# Mutating a minibinder against a MOSC domain protein

The target is a MOSC domain-containing protein from Chloroflexota, possibly just one domain of it.

Target sequence: MNDQVAEVCGIFISKQRNTPMIPLAETEIVADWGLRDDRKARAGSQRQVLLLDESTLQFVALQPGELQENITVRGLDVNALAAGQRVRVGAALLEVTGPCTVCGELETVRPGLREELRDRRGVLTRVLQTGLARLGDPVTVE

Starting binder: SERERKLKAMRETVDNQVEQMRKAGYSEAELEVYRELSMALREANLDAGEWPGAYQNLMLHEAIEEARAAQ

Predicted starting complex, target first:
Amino acid sequence: MNDQVAEVCGIFISKQRNTPMIPLAETEIVADWGLRDDRKARAGSQRQVLLLDESTLQFVALQPGELQENITVRGLDVNALAAGQRVRVGAALLEVTGPCTVCGELETVRPGLREELRDRRGVLTRVLQTGLARLGDPVTVE
Amino acid sequence: SERERKLKAMRETVDNQVEQMRKAGYSEAELEVYRELSMALREANLDAGEWPGAYQNLMLHEAIEEARAAQ
């Protein structure tokens, strides 16, 4: 049961490896693809949209987008979501495919980050229904 | 102190990002904008006990784009 209204507080795409994620005020999240224009979007992937909660970023003193997430969510612990759960982000419908695991690339952000983010690196999703997402839009677990 | 620890982590993160951006071909003008503005925003938010709004992310991105366009 969720009495709290969760919302989109960050939207990001990648255009080039090893560069800052590009922030957007709104985006189309495309069925079986990911975010429009995101370098990492791919049909058939189980990793189309990475969700991360704002509180995790606060915990490790990082800013939205700095863990390469596509959607930063305020007011919901996305790490508690299980594979198969559906999440509506604005008008788009996503399905959790599993946790995003820590890897060595986190150490290029800051040494020690892999350990700090164990079991709280966000969740990967695939897109079931295309829809527009904007900053401030509700995020609802269905 | 907690503030000093967080600032140290923030500076490490910003410095690492600047080096990645340099390797990716960003100009020194773009890197200077990123480093200075990113740290100023992080420090201001820390001192105010606030979290950056999505607007600050958009503002930083735009400033870097402007520095690039001015070259």
């Amino acid at each position: 049961m969720n009495d709290q209204v969760a919302e989109v507080c960050g939207i990001f795409i990648s255009k080039q490896r090893n560069t800052p994620m590009i922030p957007l005020a709104e985006t189309e999240i495309v069925a079986d693809w990911g975010l429009r224009d995101d370098r990492k979007a791919r049909a058939g992937s189980q990793r189309q949209v990475l969700l991360l909660d704002e509180s995790t970023l606060q915990f490790v003193a990082l800013q939205p987008g700095e863990l390469q997430e596509n959607i930063t969510v305020r007011g919901l612990d996305v790490n508690a979501l299980a594979a198969g759960q559906r999440v509506r982000v604005g008008a788009a419908l996503l399905e959790v495919t599993g946790p995003c695991t820590v890897c060595g690339e986190l150490e290029t952000v800051r040494p020690g980050l892999r350990e700090e983010l164990r079991d709280r690196r966000g969740v990967l999703t695939r897109v079931l229904q295309t829809g527009l997402a904007r900053l401030g839009d509700p995020v609802t677990v269905e | 102190s907690e503030r000093e620890r967080k600032l140290k982590a923030m500076r490490e993160t910003v410095d690492n990002q600047v080096e990645q951006m340099r390797k990716a071909g960003y100009s020194e003008a773009e890197l200077e904008v990123y480093r200075e503005l990113s740290m100023a925003l992080r420090e201001a938010n820390l001192d105010a006990g606030e979290w950056p709004g999505a607007y600050q992310n958009l503002m930083l991105h735009e400033a870097i784009e402007e520095a690039r366009a001015a070259q």

All structures here were predicted, and each mutation's effect comes from comparing computed interface scores, not from measurement.

## Helices 2 and 3 around the target's Gln63

The first design put methionine in place of Asn57, in the binder's third helix, and the modelled interface improved. Asparagine had rested against the target's Phe12 and Pro23. Methionine kept both and reached Gln63 and Pro64, while the binder's Arg42 gained a hydrogen bond to Gln63. A longer, nonpolar side chain probably suits these ring-shaped neighbours. This became the best design so far.

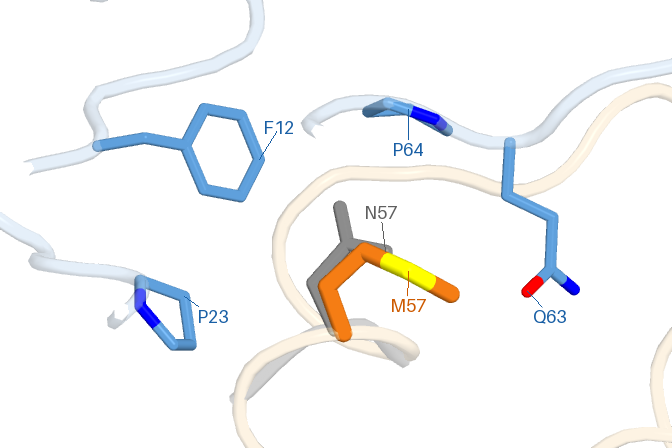
Methionine (orange) in place of Asn57 (gray), with the target's Phe12, Pro23, Gln63 and Pro64 in blue. These views use one predicted model apiece and draw its polar contacts as dashes; the description keeps to bonds found in a majority of the models.

Arginine in place of Ser38 and phenylalanine in place of Leu41, both in helix 2, gave a far inferior score. Serine had only grazed the target's Gln63, whereas arginine hydrogen-bonded to it and formed a salt bridge with Glu66. Position 41 stayed peripheral. However, the binder's Arg42 lost its bond to Gln63, and its Trp51 left the target's Glu54 and Leu57. Neither mutation can be blamed individually.

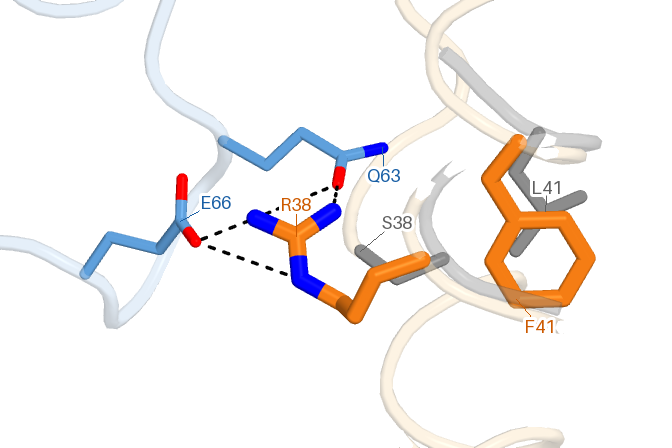
Arginine in place of Ser38 and phenylalanine in place of Leu41, with the target's Gln63 and Glu66.

With alanine in place of Tyr34 in helix 2 and phenylalanine in place of Trp51 in the following loop, the predicted effect was neutral. Alanine gave up a faint contact with the target's Glu66. Phenylalanine still lay against the target's Glu54, Leu57, Gln58 and Leu62, trading Ala61 for Pro64, so a smaller aromatic ring seems able to cover this patch. Neither mutation was kept.

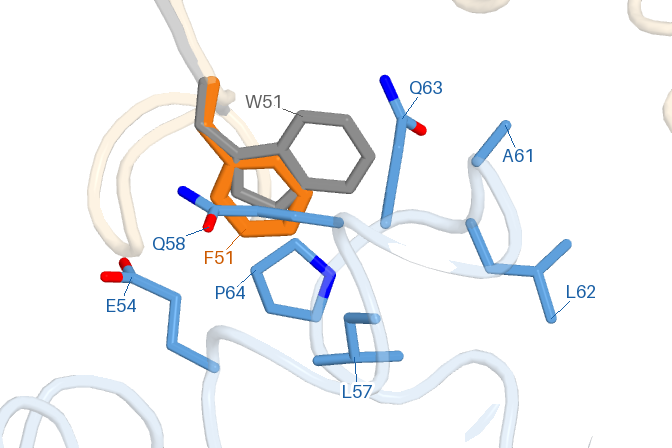
Phenylalanine in place of Trp51, with target residues including Glu54, Leu57, Gln58 and Leu62.

## Contacts spread across the three helices

Valine in place of Ala9, in helix 1, was predicted to be harmless. Both side chains leaned on the target's Arg110, and the extra bulk found no new partner. Alanine stayed.

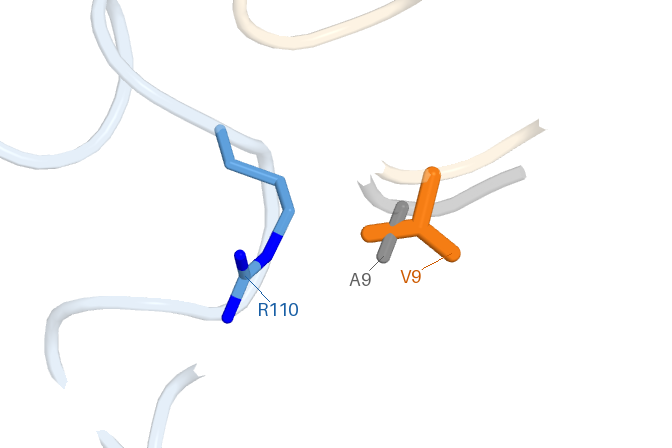
Valine in place of Ala9, beside the target's Arg110.

The next design had phenylalanine in place of Ala24 in helix 1 and leucine in place of Ala54 in helix 3, and its modelled interface deteriorated sharply. Position 24 remained marginal, shifting from the target's Gln16 and Thr19 to Arg17 and Asn18. Leucine added the target's Ala25 to an existing contact with Leu135, but the binder's Tyr55 lost Leu135 and Arg42 lost its bond to Gln63. Either larger side chain may have disturbed the fit.

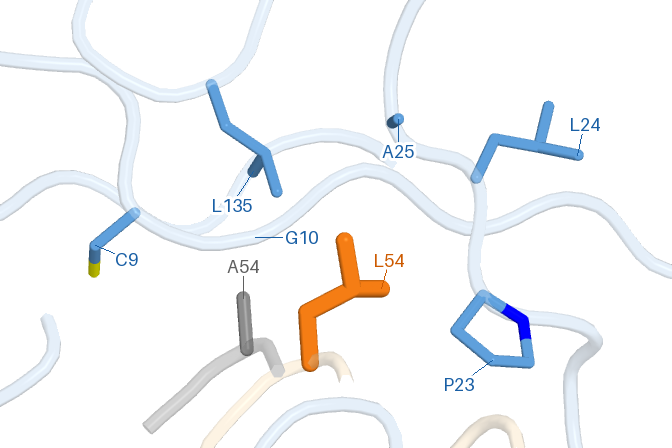
Leucine in place of Ala54, with target residues including Ala25 and Leu135.

Proline in place of Leu58, together with leucine in place of His61, had a strongly negative predicted effect. These helix 3 residues both still touched the target's Pro23, but position 58 lost Leu24 and position 61 lost Ile22. Proline lacks the backbone NH that a helix needs, making it a plausible culprit, though it was not tested alone.

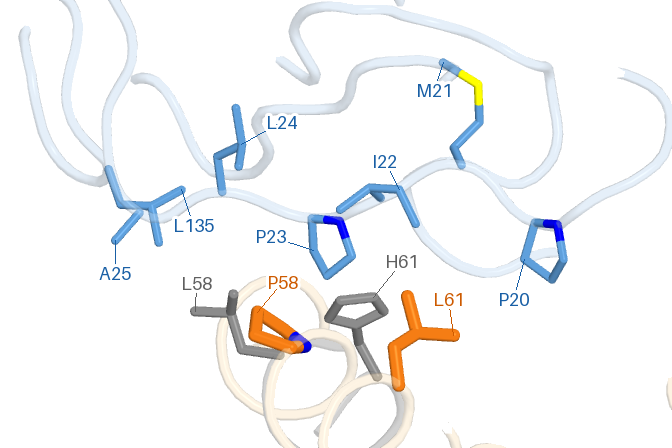
Proline in place of Leu58 and leucine in place of His61, with the target's Ile22, Pro23 and Leu24.

In helix 2, tryptophan in place of Tyr34 and valine in place of Leu41 scored below the best design so far. Tryptophan reached the target's Pro20, where tyrosine had only brushed Glu66, and valine stayed at the fringe of Gln63. Meanwhile the binder's Tyr55 and Met57 lost the target's Leu135 and Phe12, respectively, which may have outweighed the gain.

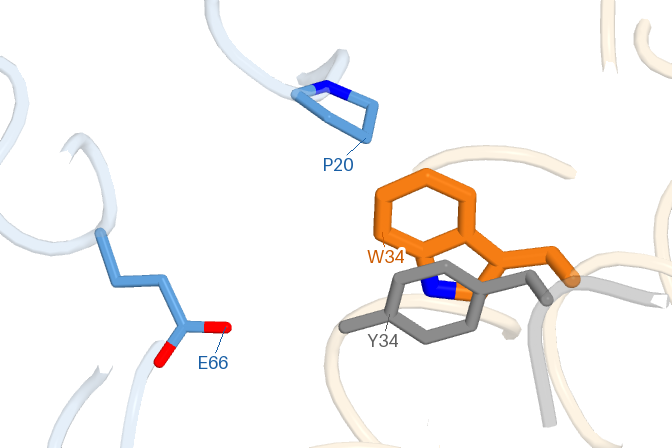
Tryptophan in place of Tyr34, with the target's Pro20 and Glu66.

## Helix 1 near the target's Thr108 and Val109

Lysine in place of Gln20, in helix 1, was predicted to be helpful. Glutamine had scarcely reached the target's Asn18. Lysine lay along both Asn18 and Thr108 and hydrogen-bonded to the threonine, probably thanks to its long, flexible chain and donor tip. It joined Met57 in the best design so far.

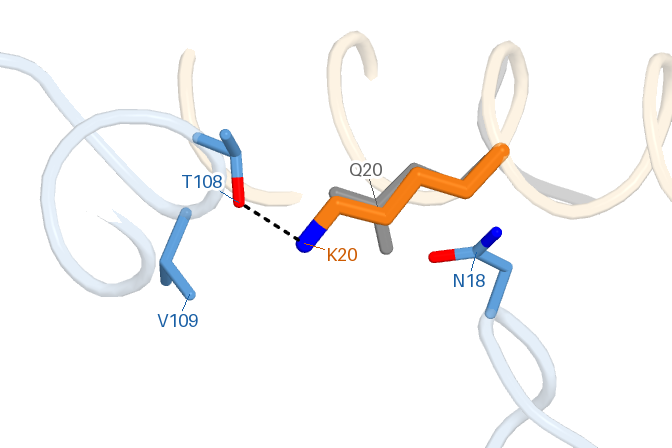
Lysine in place of Gln20, with the target's Asn18, Thr108 and Val109.

One helical turn earlier, valine in place of Asn16 made the modelled interface deteriorate. Asparagine had hydrogen-bonded to the backbone of the target's Val109. Valine touched Val109 and Thr108, but its hydrocarbon side chain cannot make that bond. A new bond from the binder's Lys20 to the Thr108 backbone apparently did not compensate.

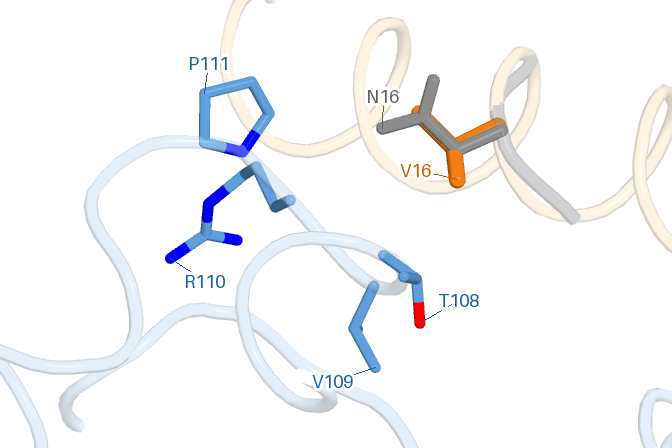
Valine in place of Asn16, with the target's Thr108, Val109 and Arg110.

## The patch around the target's Phe12 and Pro64

Phenylalanine in place of Met57 proved far inferior by the score. The ring retained the target's Pro23, Gln63 and Pro64 but lost Phe12. The binder's Pro52 also parted from Pro64, and Arg42 lost its bond to Gln63. A bulky, rigid ring may fit poorly where an aliphatic chain can settle.

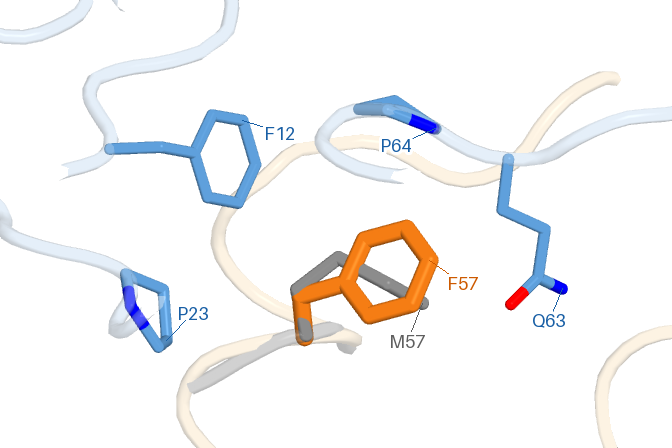
Phenylalanine in place of Met57, with the target's Phe12, Pro23, Gln63 and Pro64.

Leucine in place of Met57 left the score about level. Of methionine's partners it held only the target's Pro64, so losing Phe12 cannot by itself explain the previous result. Helix 1 gained contacts with the target's Pro20 and Gln16, perhaps offsetting the losses. Methionine was retained.

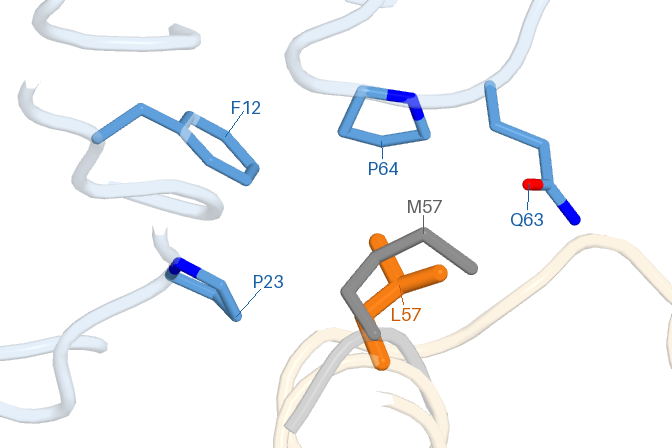
Leucine in place of Met57, with the target's Phe12, Pro23, Gln63 and Pro64.

## The target's Arg110 and its surroundings

The predicted effect of tyrosine in place of Glu12, in helix 1, was negative. Glutamate had lain against the target's Arg110 and Pro111, and tyrosine kept only the proline. The binder's Thr13 also lost its hydrogen bond to Arg110. An acid may suit this positively charged neighbour, although no salt bridge was modelled.

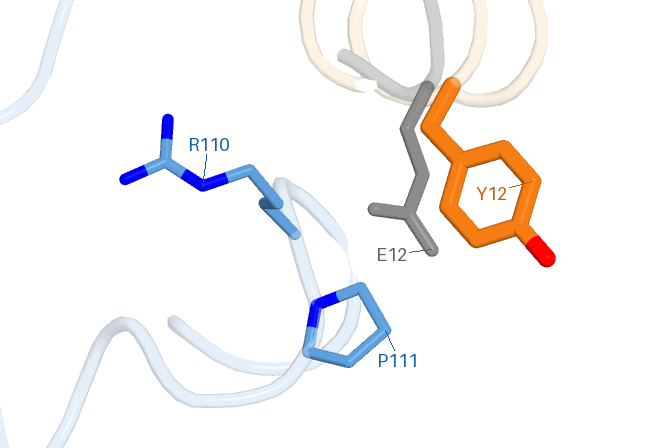
Tyrosine in place of Glu12, with the target's Arg110 and Pro111.

Leucine in place of Glu12, combined with aspartate in place of Arg42 in helix 2, was predicted to be harmful. Leucine preserved the contacts with the target's Arg110 and Pro111. Aspartate still hydrogen-bonded to the target's Gln63 but lost the salt bridge to Glu66, whose charge it would tend to repel. Either charge change could be responsible.

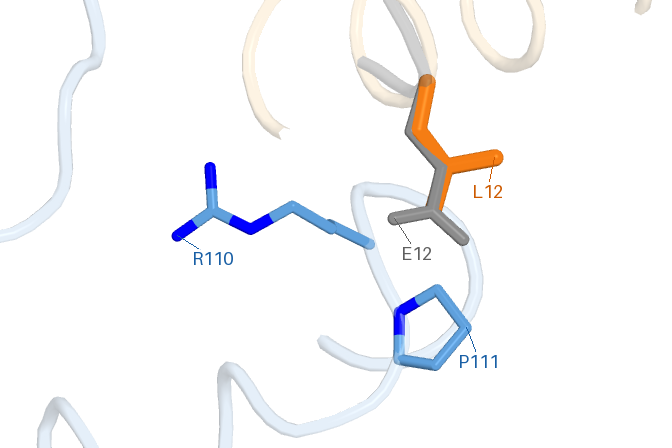
Leucine in place of Glu12, with the target's Arg110 and Pro111.

Threonine in place of Lys20 gave an inferior score. It touched the target's Asn18 but lost all contact with Thr108, including the hydrogen bond. As with the original glutamine, too little reach is the likely reason.

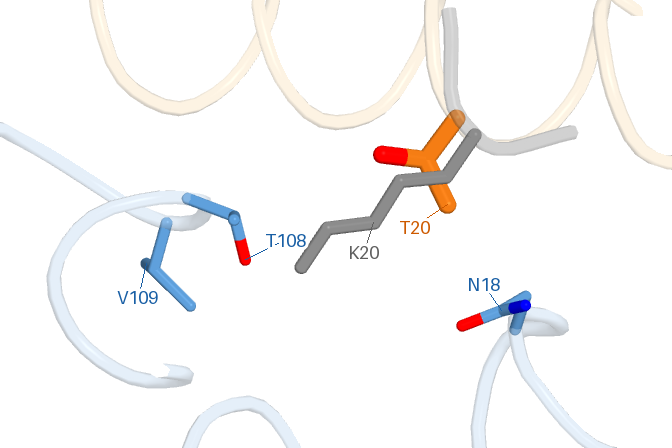
Threonine in place of Lys20, with the target's Asn18, Thr108 and Val109.

## Around the target's Pro23, Ala61 and Glu66

Tryptophan in place of Leu58 had little predicted effect. Leucine had nestled against the target's Pro23 and Leu24, while tryptophan merely skimmed Pro23. That packing may therefore be dispensable, but the mutation offered no advantage and was dropped.

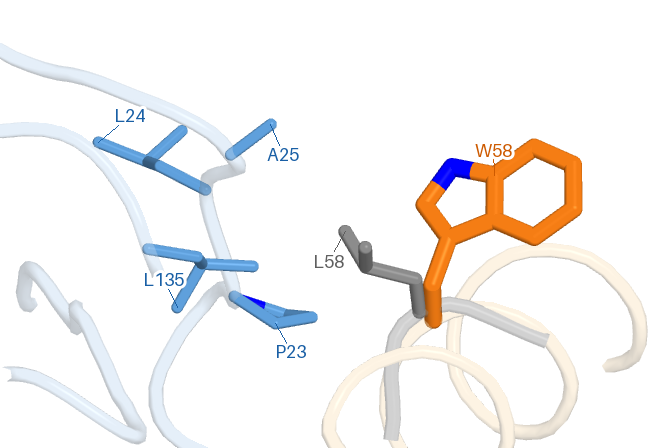
Tryptophan in place of Leu58, with the target's Pro23, Leu24, Ala25 and Leu135.

The modelled interface also held steady with tyrosine in place of Ser38. Going beyond serine's light touch, tyrosine lay against the target's Gln63 and Glu66 and hydrogen-bonded to Glu66. The binder's Arg42 lost its polar links to both, suggesting an exchange of contacts with no net gain. Serine stayed.

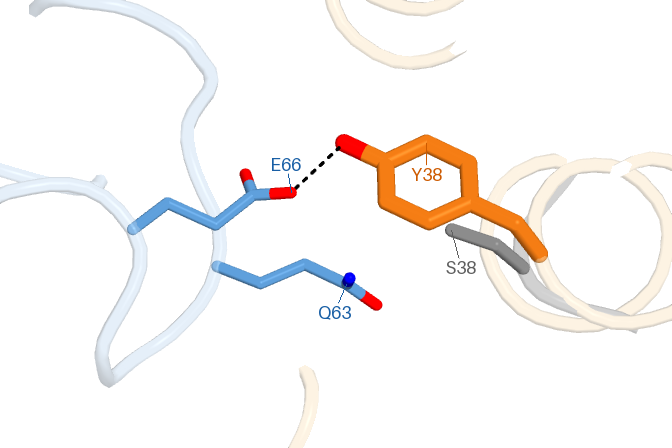
Tyrosine in place of Ser38, with the target's Gln63 and Glu66.

Leucine in place of Lys6 in helix 1, along with arginine in place of Glu32 in helix 2, was superior by the score. Neither original residue had a lasting target contact. Leucine only just reached the target's Ala61, which the binder's Met10 stopped touching, and arginine found no steady partner. The contacts do not explain the gain. Both mutations entered the best design so far.

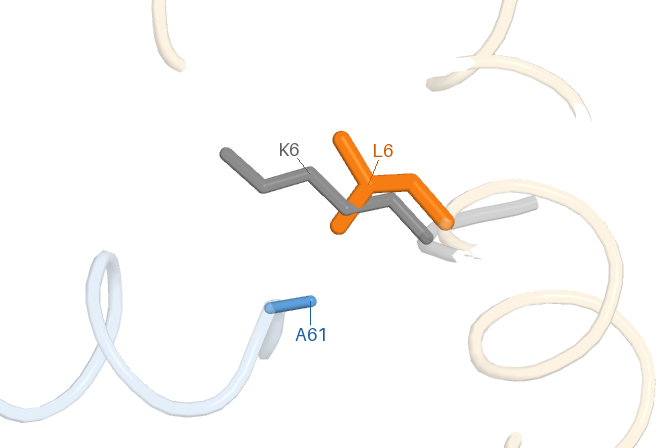
Leucine in place of Lys6, near the target's Ala61.

With leucine in place of Ser38, the modelled interface deteriorated badly. Leucine pressed more closely on the target's Gln63, and the binder's Arg42 lost its hydrogen bond there. Tyrosine had displaced that bond without penalty, so the difference may be that leucine offers this polar patch no bond of its own.

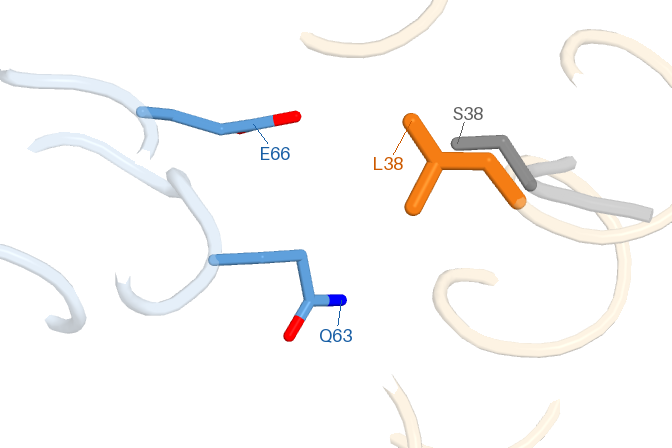
Leucine in place of Ser38, with the target's Gln63 and Glu66.

Glutamine in place of Arg42 was predicted to be harmless. It stayed against the target's Gln63 but gave up arginine's hydrogen bond and the salt bridge to Glu66. The binder's Ser38 bonded to Gln63 instead, suggesting that these neighbours can cover for each other. Arginine was kept.

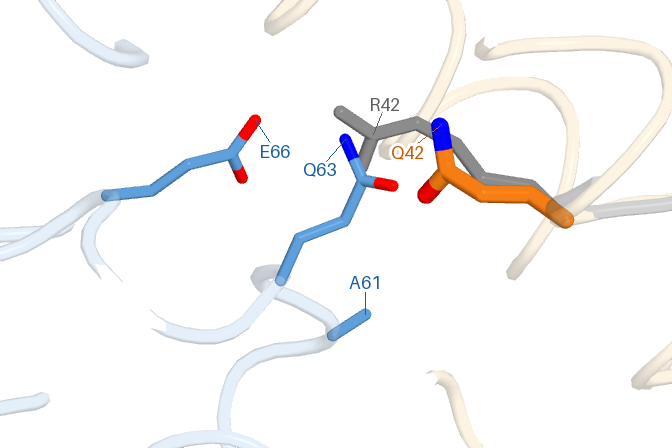
Glutamine in place of Arg42, with the target's Ala61, Gln63 and Glu66.

## The assembled interface

The best design overall carried Leu6, Lys20, Arg32 and Met57. It scored far above the starting binder, and its interface was predicted with confidence.

Final binder: SERERLLKAMRETVDNQVEKMRKAGYSEAELRVYRELSMALREANLDAGEWPGAYQMLMLHEAIEEARAAQ

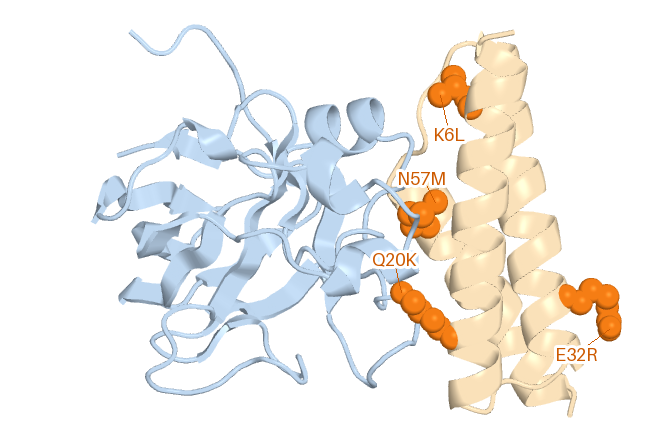
The final complex, with the target in pale blue, the binder in pale orange and the mutated side chains as orange spheres.

## What this target wants from a binder

Along helix 1, the predictions favor polar side chains with suitable reach: Lys20 for the target's Thr108, Asn16 for the Val109 backbone, and Glu12 and Thr13 beside Arg110. On helix 3 they favor an aliphatic residue at position 57, with methionine spanning the target's Phe12 to Pro64 and leucine scoring similarly. The binder's Trp51 covers the patch from the target's Glu54 to Leu62, where phenylalanine also seems acceptable. The target's Gln63 and Glu66 appear to prefer a hydrogen-bonding partner at binder position 38 or 42. Leu6 and Arg32 were favored as a pair, for unclear reasons.

The predictions argue against phenylalanine at binder position 57, leucine at 38, valine at 16, threonine at 20 and tyrosine at 12. Proline at 58, aspartate at 42, arginine at 38 and extra bulk at 24 or 54 also deserve caution, though each was tested only alongside another mutation.